Interviewer: The target is a DUF1735 domain-containing protein from Sphingobacterium.

Target sequence: MKKFLLALAIGGASLLSFNSCTKEYITNENFLPGVSYVYDINPNNWSLSGDTYSYTIPIGDLDDVYFEDGHVNVSITYLNSGVYQNIPATISNYNFRANYSVGSVTIFADEVGTTPQITPPAALKVKIVLTDAAIGN

Starting minibinder: MLEEIFRLGRELHETQRQIMEVFQKLMAMKAKYESGTLSPAEERQFNAYLDEFERLMAESKAIGRRHRMLLRMWLAMQ

Modelled complex:
Amino acid sequence: MKKFLLALAIGGASLLSFNSCTKEYITNENFLPGVSYVYDINPNNWSLSGDTYSYTIPIGDLDDVYFEDGHVNVSITYLNSGVYQNIPATISNYNFRANYSVGSVTIFADEVGTTPQITPPAALKVKIVLTDAAIGN
Amino acid sequence: MLEEIFRLGRELHETQRQIMEVFQKLMAMKAKYESGTLSPAEERQFNAYLDEFERLMAESKAIGRRHRMLLRMWLAMQ
């Protein structure tokens, strides 16, 4: 019953496949595939723990190959700002940061300068890009 | 081969959309789940959503692996 939320809270370990992926070398002309996911995050979507807001997004195709060999880029845009900003960054009154593990990306927001903080960020979009990469070693 | 690569990409995005839909339903029940106040009917519904979420996560992983494999094969043929 609780394994799903525990798995997401501790980085998705129970969602991991233990399959041994055969790594593919890339000696051909490269065109790296990528996938992009864009989500709305509204103020009431954030979870508050202590002084930190967090929001976890499950990403089913974020597998051990992306985790070990690829890259996950995270950026945010406030509505009508006209720009995406890569995180980690301080944007308006918030320190934004992200981490990822197999199956999930978690965005964190810490309000700058005032504690305790009970005001979540304004509505925003988050862009998550999974990028495949050649194994260099 | 390109048509299958594109079809798998679309399937990947559709499966991810379904994951988010089920995940939002689970998150709407989060407070009651954490406080242990789900009714028996709500508990059955929560467990059904959890089963569907796990199925979709596994499906998304399988589609993504197939899509990446096919794209890498196509690139190797160029």

Designer: All structures and binding effects here are computed, and only experiments could confirm them.

Interviewer: What does I19P do to the binder?

Designer: Predicted affinity is far lower. Ile19, in the first helix, rests against the target's Pro58, and the mutant has no reliable binding pose. Proline lacks the backbone NH that a helix needs, so it probably distorts the helix as well as shrinking that contact.

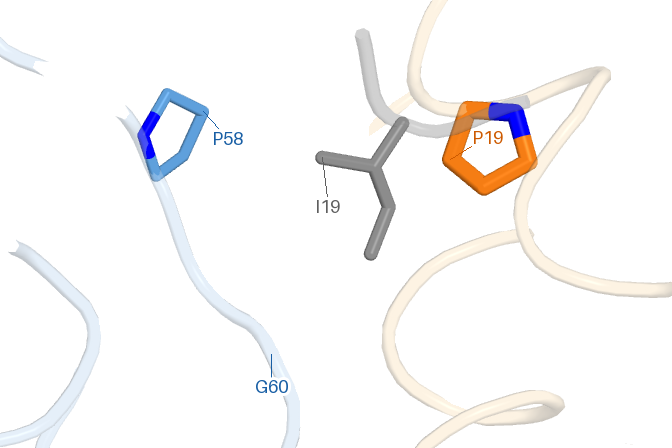
I19P near target Pro58 and Gly60, with the old side chain gray, the new one orange and target residues blue. In every panel, a dashed line is a polar contact in that particular model; the text follows the consensus of the predictions, so the two can differ.

Interviewer: How about R72K, in the second helix?

Designer: It is predicted to be neutral. Lysine keeps arginine's salt bridge to target Asp132 and adds contact with Leu32, while a shift in pose trades some packing elsewhere. Either positive side chain seems to serve. The starting design remains the reference.

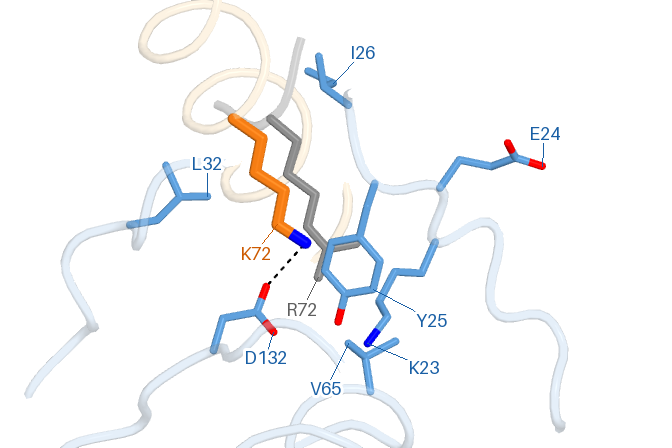
R72K with target Leu32, Val65 and Asp132.

Interviewer: And F23P+F53L+R72A together?

Designer: That is predicted to be severely damaging, with no dependable placement on the target. Binder Phe23 and Phe53 both cover target Pro58, and Phe23 also meets Phe4 and Leu8. The mutant removes both rings, puts proline in a helix and gives up the charge that pairs with Asp132. Any of these could be responsible.

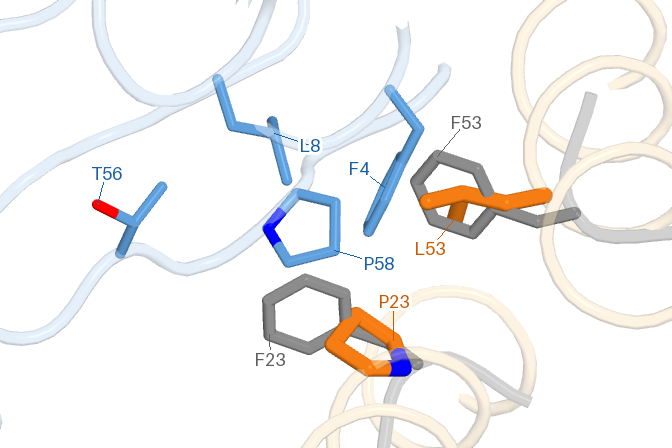
F23P and F53L with target Phe4, Leu8 and Pro58.

Interviewer: What happens with I19R?

Designer: The mutant is predicted to bind far more weakly, and its position is uncertain. Arginine suits a helix, but brings a charge to where isoleucine meets the nonpolar ring of target Pro58. Taken with I19P, this suggests the site needs a hydrophobic side chain on an intact helix.

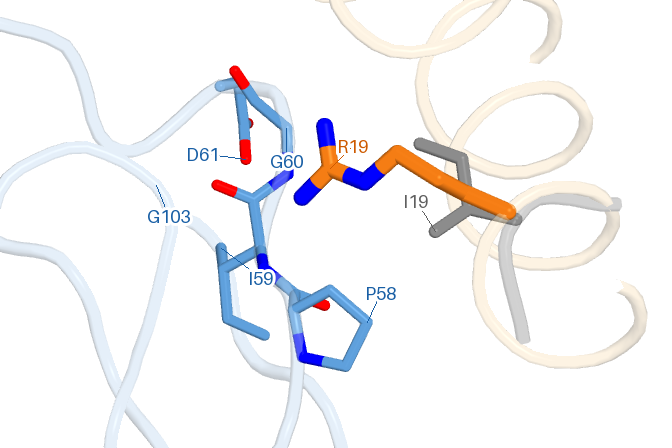
I19R beside the target stretch from Pro58 to Asp61.

Interviewer: What about Q24I+F53L+L75I?

Designer: Predicted affinity falls steeply, and no clear complex emerges. Binder Gln24 has no lasting target contact and Leu75 only grazes target Phe31, so losing Phe53's ring against Pro58 is one suspect. Isoleucine also favors helices less than the residues it replaces, and these effects cannot be separated.

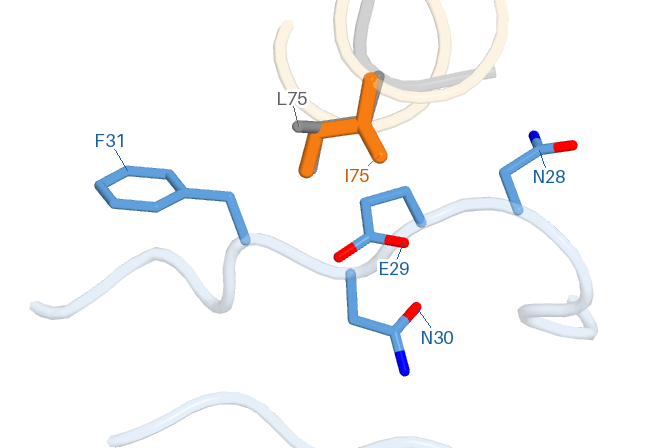
L75I near target Asn28, Glu29, Asn30 and Phe31.

Interviewer: What does R68S give?

Designer: It is predicted to be strongly deleterious, leaving the pose unresolved. Binder Arg68 forms a salt bridge with target Asp63 and lies against Val65 and Asp132. Serine probably has too little reach, and it offers no charge to this acidic patch.

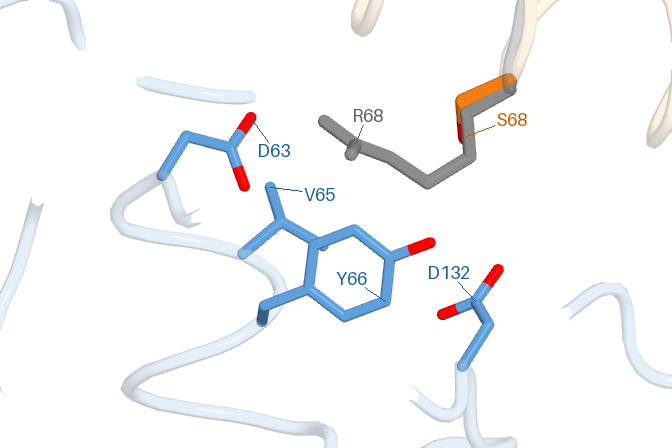
R68S with target Asp63, Val65, Tyr66 and Asp132.

Interviewer: How does Q24F+M57P+L71F fare?

Designer: Predicted affinity is much lower, with no trustworthy pose. Binder Gln24 and Leu71 make no consistent target contact, whereas Met57 lies across target Pro58, Gly60 and Gly103. Proline there could disrupt both that packing and the second helix, though the added phenylalanines may contribute.

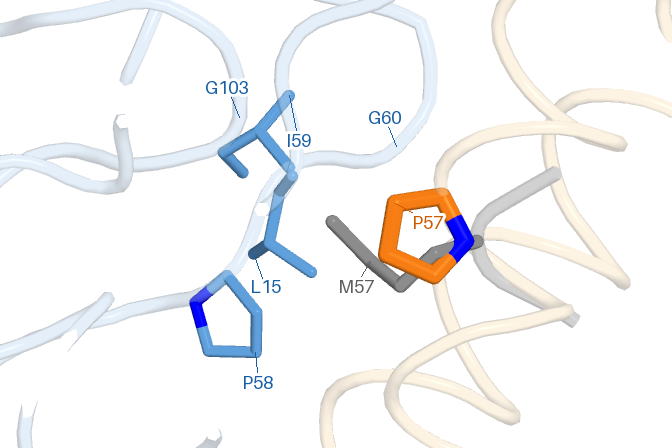
M57P with target Pro58, Ile59, Gly60 and Gly103.

Interviewer: And Q24I+L50V+F53K?

Designer: This mutant is predicted to bind much more weakly and lacks a well-defined docking position. Valine shortens the side chain that meets target Phe4, and lysine puts a charge where Phe53 meets Pro58. Poorer hydrophobic packing is a plausible cause, but no substitution, Q24I included, is isolated.

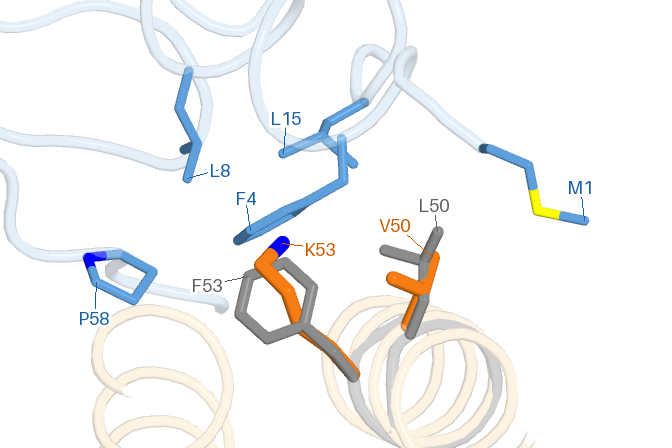
F53K and L50V with target Phe4, Leu8 and Pro58.

Interviewer: What is the effect of Q16L?

Designer: It is predicted to be highly damaging, and the complex becomes uncertain. Binder Gln16 sits against target Tyr37 and hydrogen-bonds to Tyr39 and the backbone of Pro58 and Gly60. Leucine is similar in size but has no amide, so it would likely leave those polar groups unsatisfied.

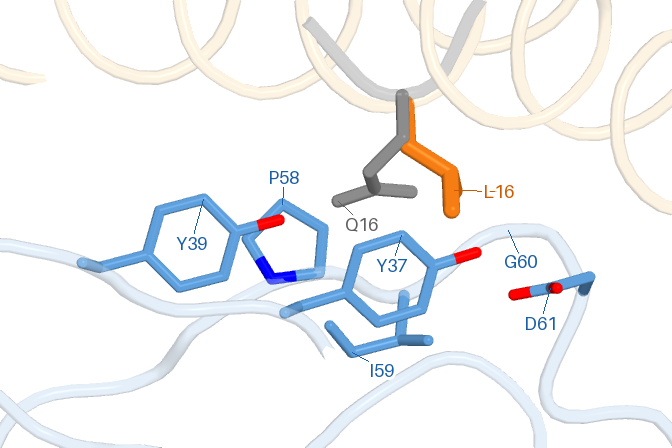
Q16L among target Tyr37, Tyr39, Pro58 and Gly60.

Interviewer: What about S60Q?

Designer: That is predicted to be beneficial, and it becomes the reference. Binder Ser60 touches target Gly60 and hydrogen-bonds to the backbone of Asp61. Glutamine packs against both and bonds to the backbone of each, so its longer reach seems to suit this loop. As the pose adjusts, binder Arg68 gains a salt bridge to Asp61 and Met57 reaches Ile59, although some contacts go, including Gln16's bond to Gly60.

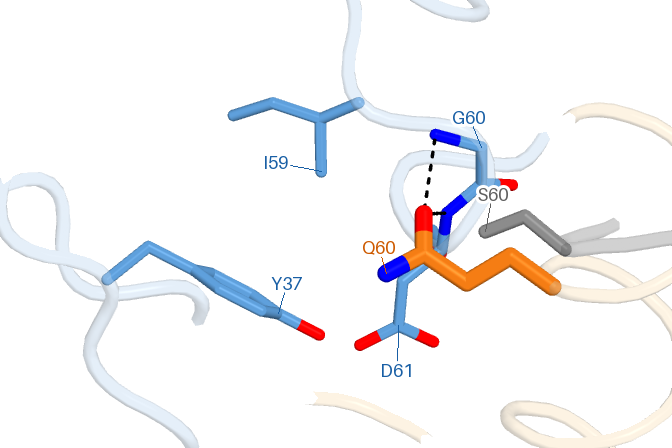
S60Q with target Tyr37, Ile59, Gly60 and Asp61.

Interviewer: What if H13Y+E34P+L50R is added to that?

Designer: Predicted affinity drops sharply, and no convincing pose remains. Tyrosine enlarges binder His13, which rests on target Tyr37. Arginine replaces Leu50 beside target Lys2, where like charges could repel. Glu34 has no regular target contact, but proline could disturb its helix. The blame cannot be assigned to just one.

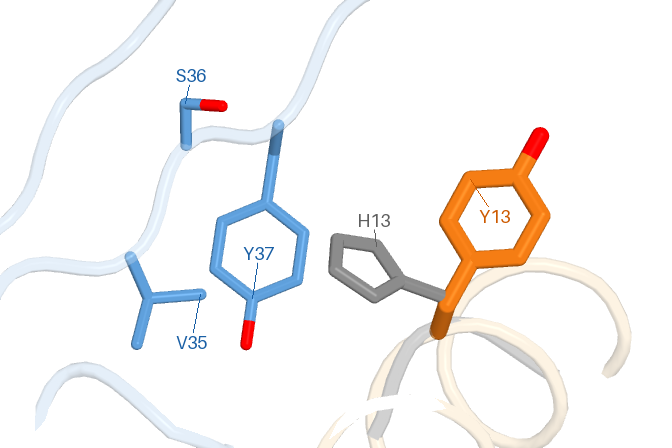
H13Y with target Val35, Ser36 and Tyr37.

Interviewer: And E54V alone?

Designer: The mutant is predicted to bind more weakly. Binder Glu54 lies against target Lys2, while valine only brushes Phe4. Losing a negative charge near lysine may matter, although no salt bridge is modelled. The shifted binder gains packing against target Met1, Leu5 and Leu8, so the contacts explain the result only partly.

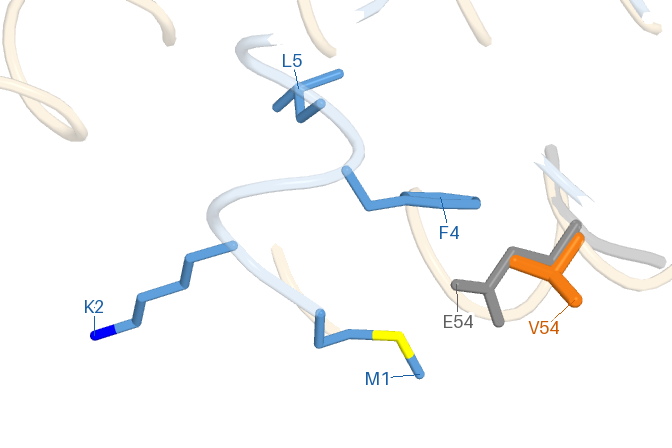
E54V with target Met1, Lys2, Phe4 and Leu5.

Interviewer: How does G9L+Q24N+H67R compare?

Designer: It is predicted to be advantageous, and the new reference carries these along with S60Q. Binder Gly9 has no steady contact, but leucine reaches target Val35 and also favors a helix more. Arg67, unlike histidine, skims target Pro33 to Val35 and Tyr66, while Asn24 loses glutamine's faint contact with Tyr55. In the adjusted pose, binder His13 and Arg68 gain hydrogen bonds to the backbone of target Ser36 and Asp61, respectively. Leu9 is an appealing explanation, but the credit belongs to the set.

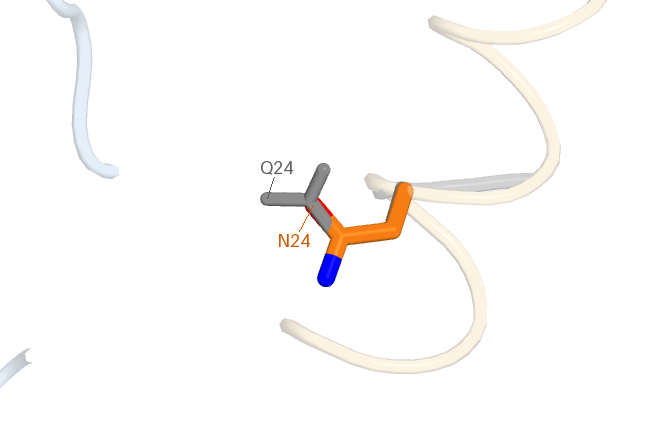
Q24N on the binder, with no target residue close enough to be drawn.

Interviewer: What comes of F53L+K61N+Q78M?

Designer: Predicted affinity is far lower. Leu53 meets target Leu5 instead of Pro58. Asn61 swaps lysine's contact with target Asp63 for a hydrogen bond to the Gly60 backbone, and position 78 stays clear of the target. The binder moves, and its Arg65 loses salt bridges to Asp63 and Asp64. Every mutant replacing Phe53 fares badly, though always with other substitutions present.

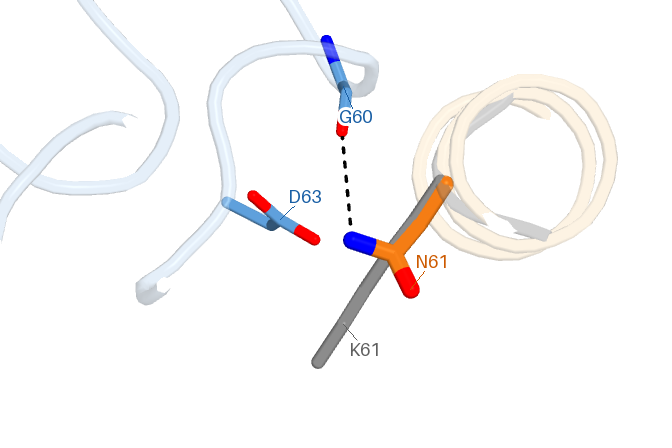
K61N with target Gly60 and Asp63.

Interviewer: And R68L?

Designer: It is predicted to be deleterious. Leucine packs against target Val65, Tyr66 and Asp132, but gives up arginine's salt bridges to Asp61 and Asp63 and its backbone hydrogen bond. With R68S, this suggests that the positive charge matters and bulk cannot fully replace it.

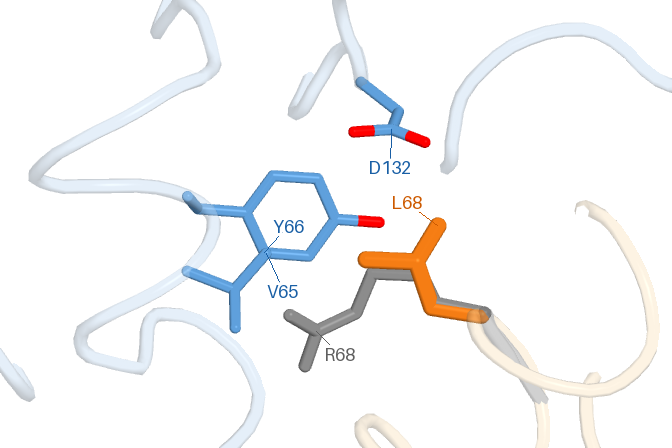
R68L with target Val65, Tyr66 and Asp132.

Interviewer: What does M20R do?

Designer: This mutant is predicted to bind more weakly. Binder Met20 spans target Tyr39 and Pro58, whereas arginine keeps only Tyr39. The pose shifts and binder His13 loses its bond to Ser36. As at position 19, a charge seems poorly suited to the surface around Pro58.

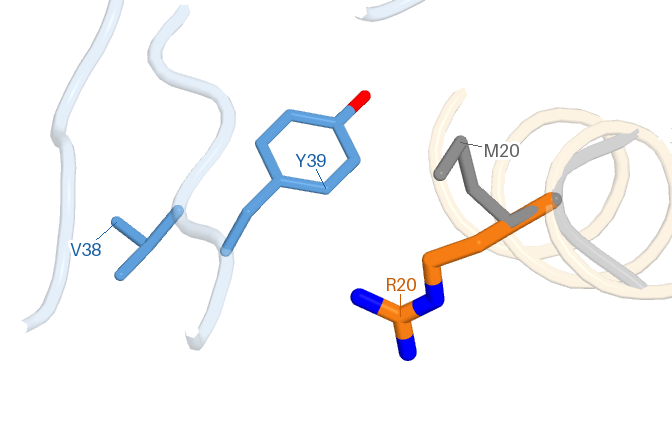
M20R with target Val38 and Tyr39.

Interviewer: Which design comes out best?

Designer: The one carrying G9L+Q24N+S60Q+H67R, which has a confidently modelled interface and is predicted to bind far more tightly than the start.

Final sequence: MLEEIFRLLRELHETQRQIMEVFNKLMAMKAKYESGTLSPAEERQFNAYLDEFERLMAEQKAIGRRRRMLLRMWLAMQ

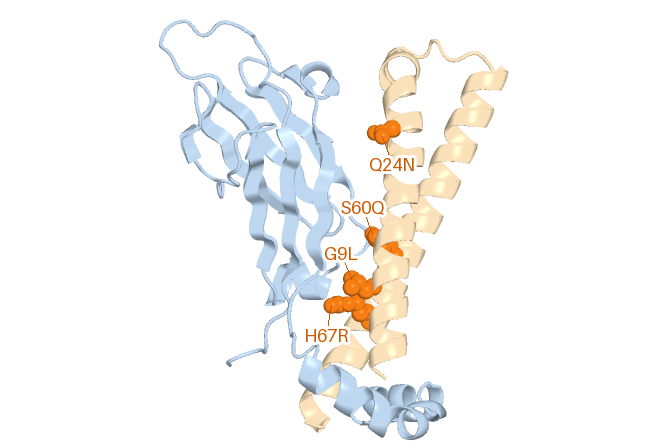
The final complex, with the target pale blue, the binder pale orange and the substituted side chains as orange spheres.

Interviewer: So what does this target want from a binder?

Designer: The predictions favor a hydrophobic cluster around target Pro58, formed by binder Ile19, Met20, Phe23, Phe53 and Met57, with single substitutions supporting the first two most directly. Beside it, they favor glutamine at binder positions 16 and 60, hydrogen-bonding to target Tyr39 and the backbone around Gly60. Leu9 against target Val35 may extend the packing.

The target's acidic residues appear to call for long, positive side chains: Arg68 for Asp61 and Asp63, Arg65 for Asp63 and Asp64, and arginine or lysine at 72 for Asp132. The predictions argue against prolines in the helices, charges against Pro58, valine in place of Glu54, and trading the polar contacts of Gln16 or Arg68 for hydrophobic bulk.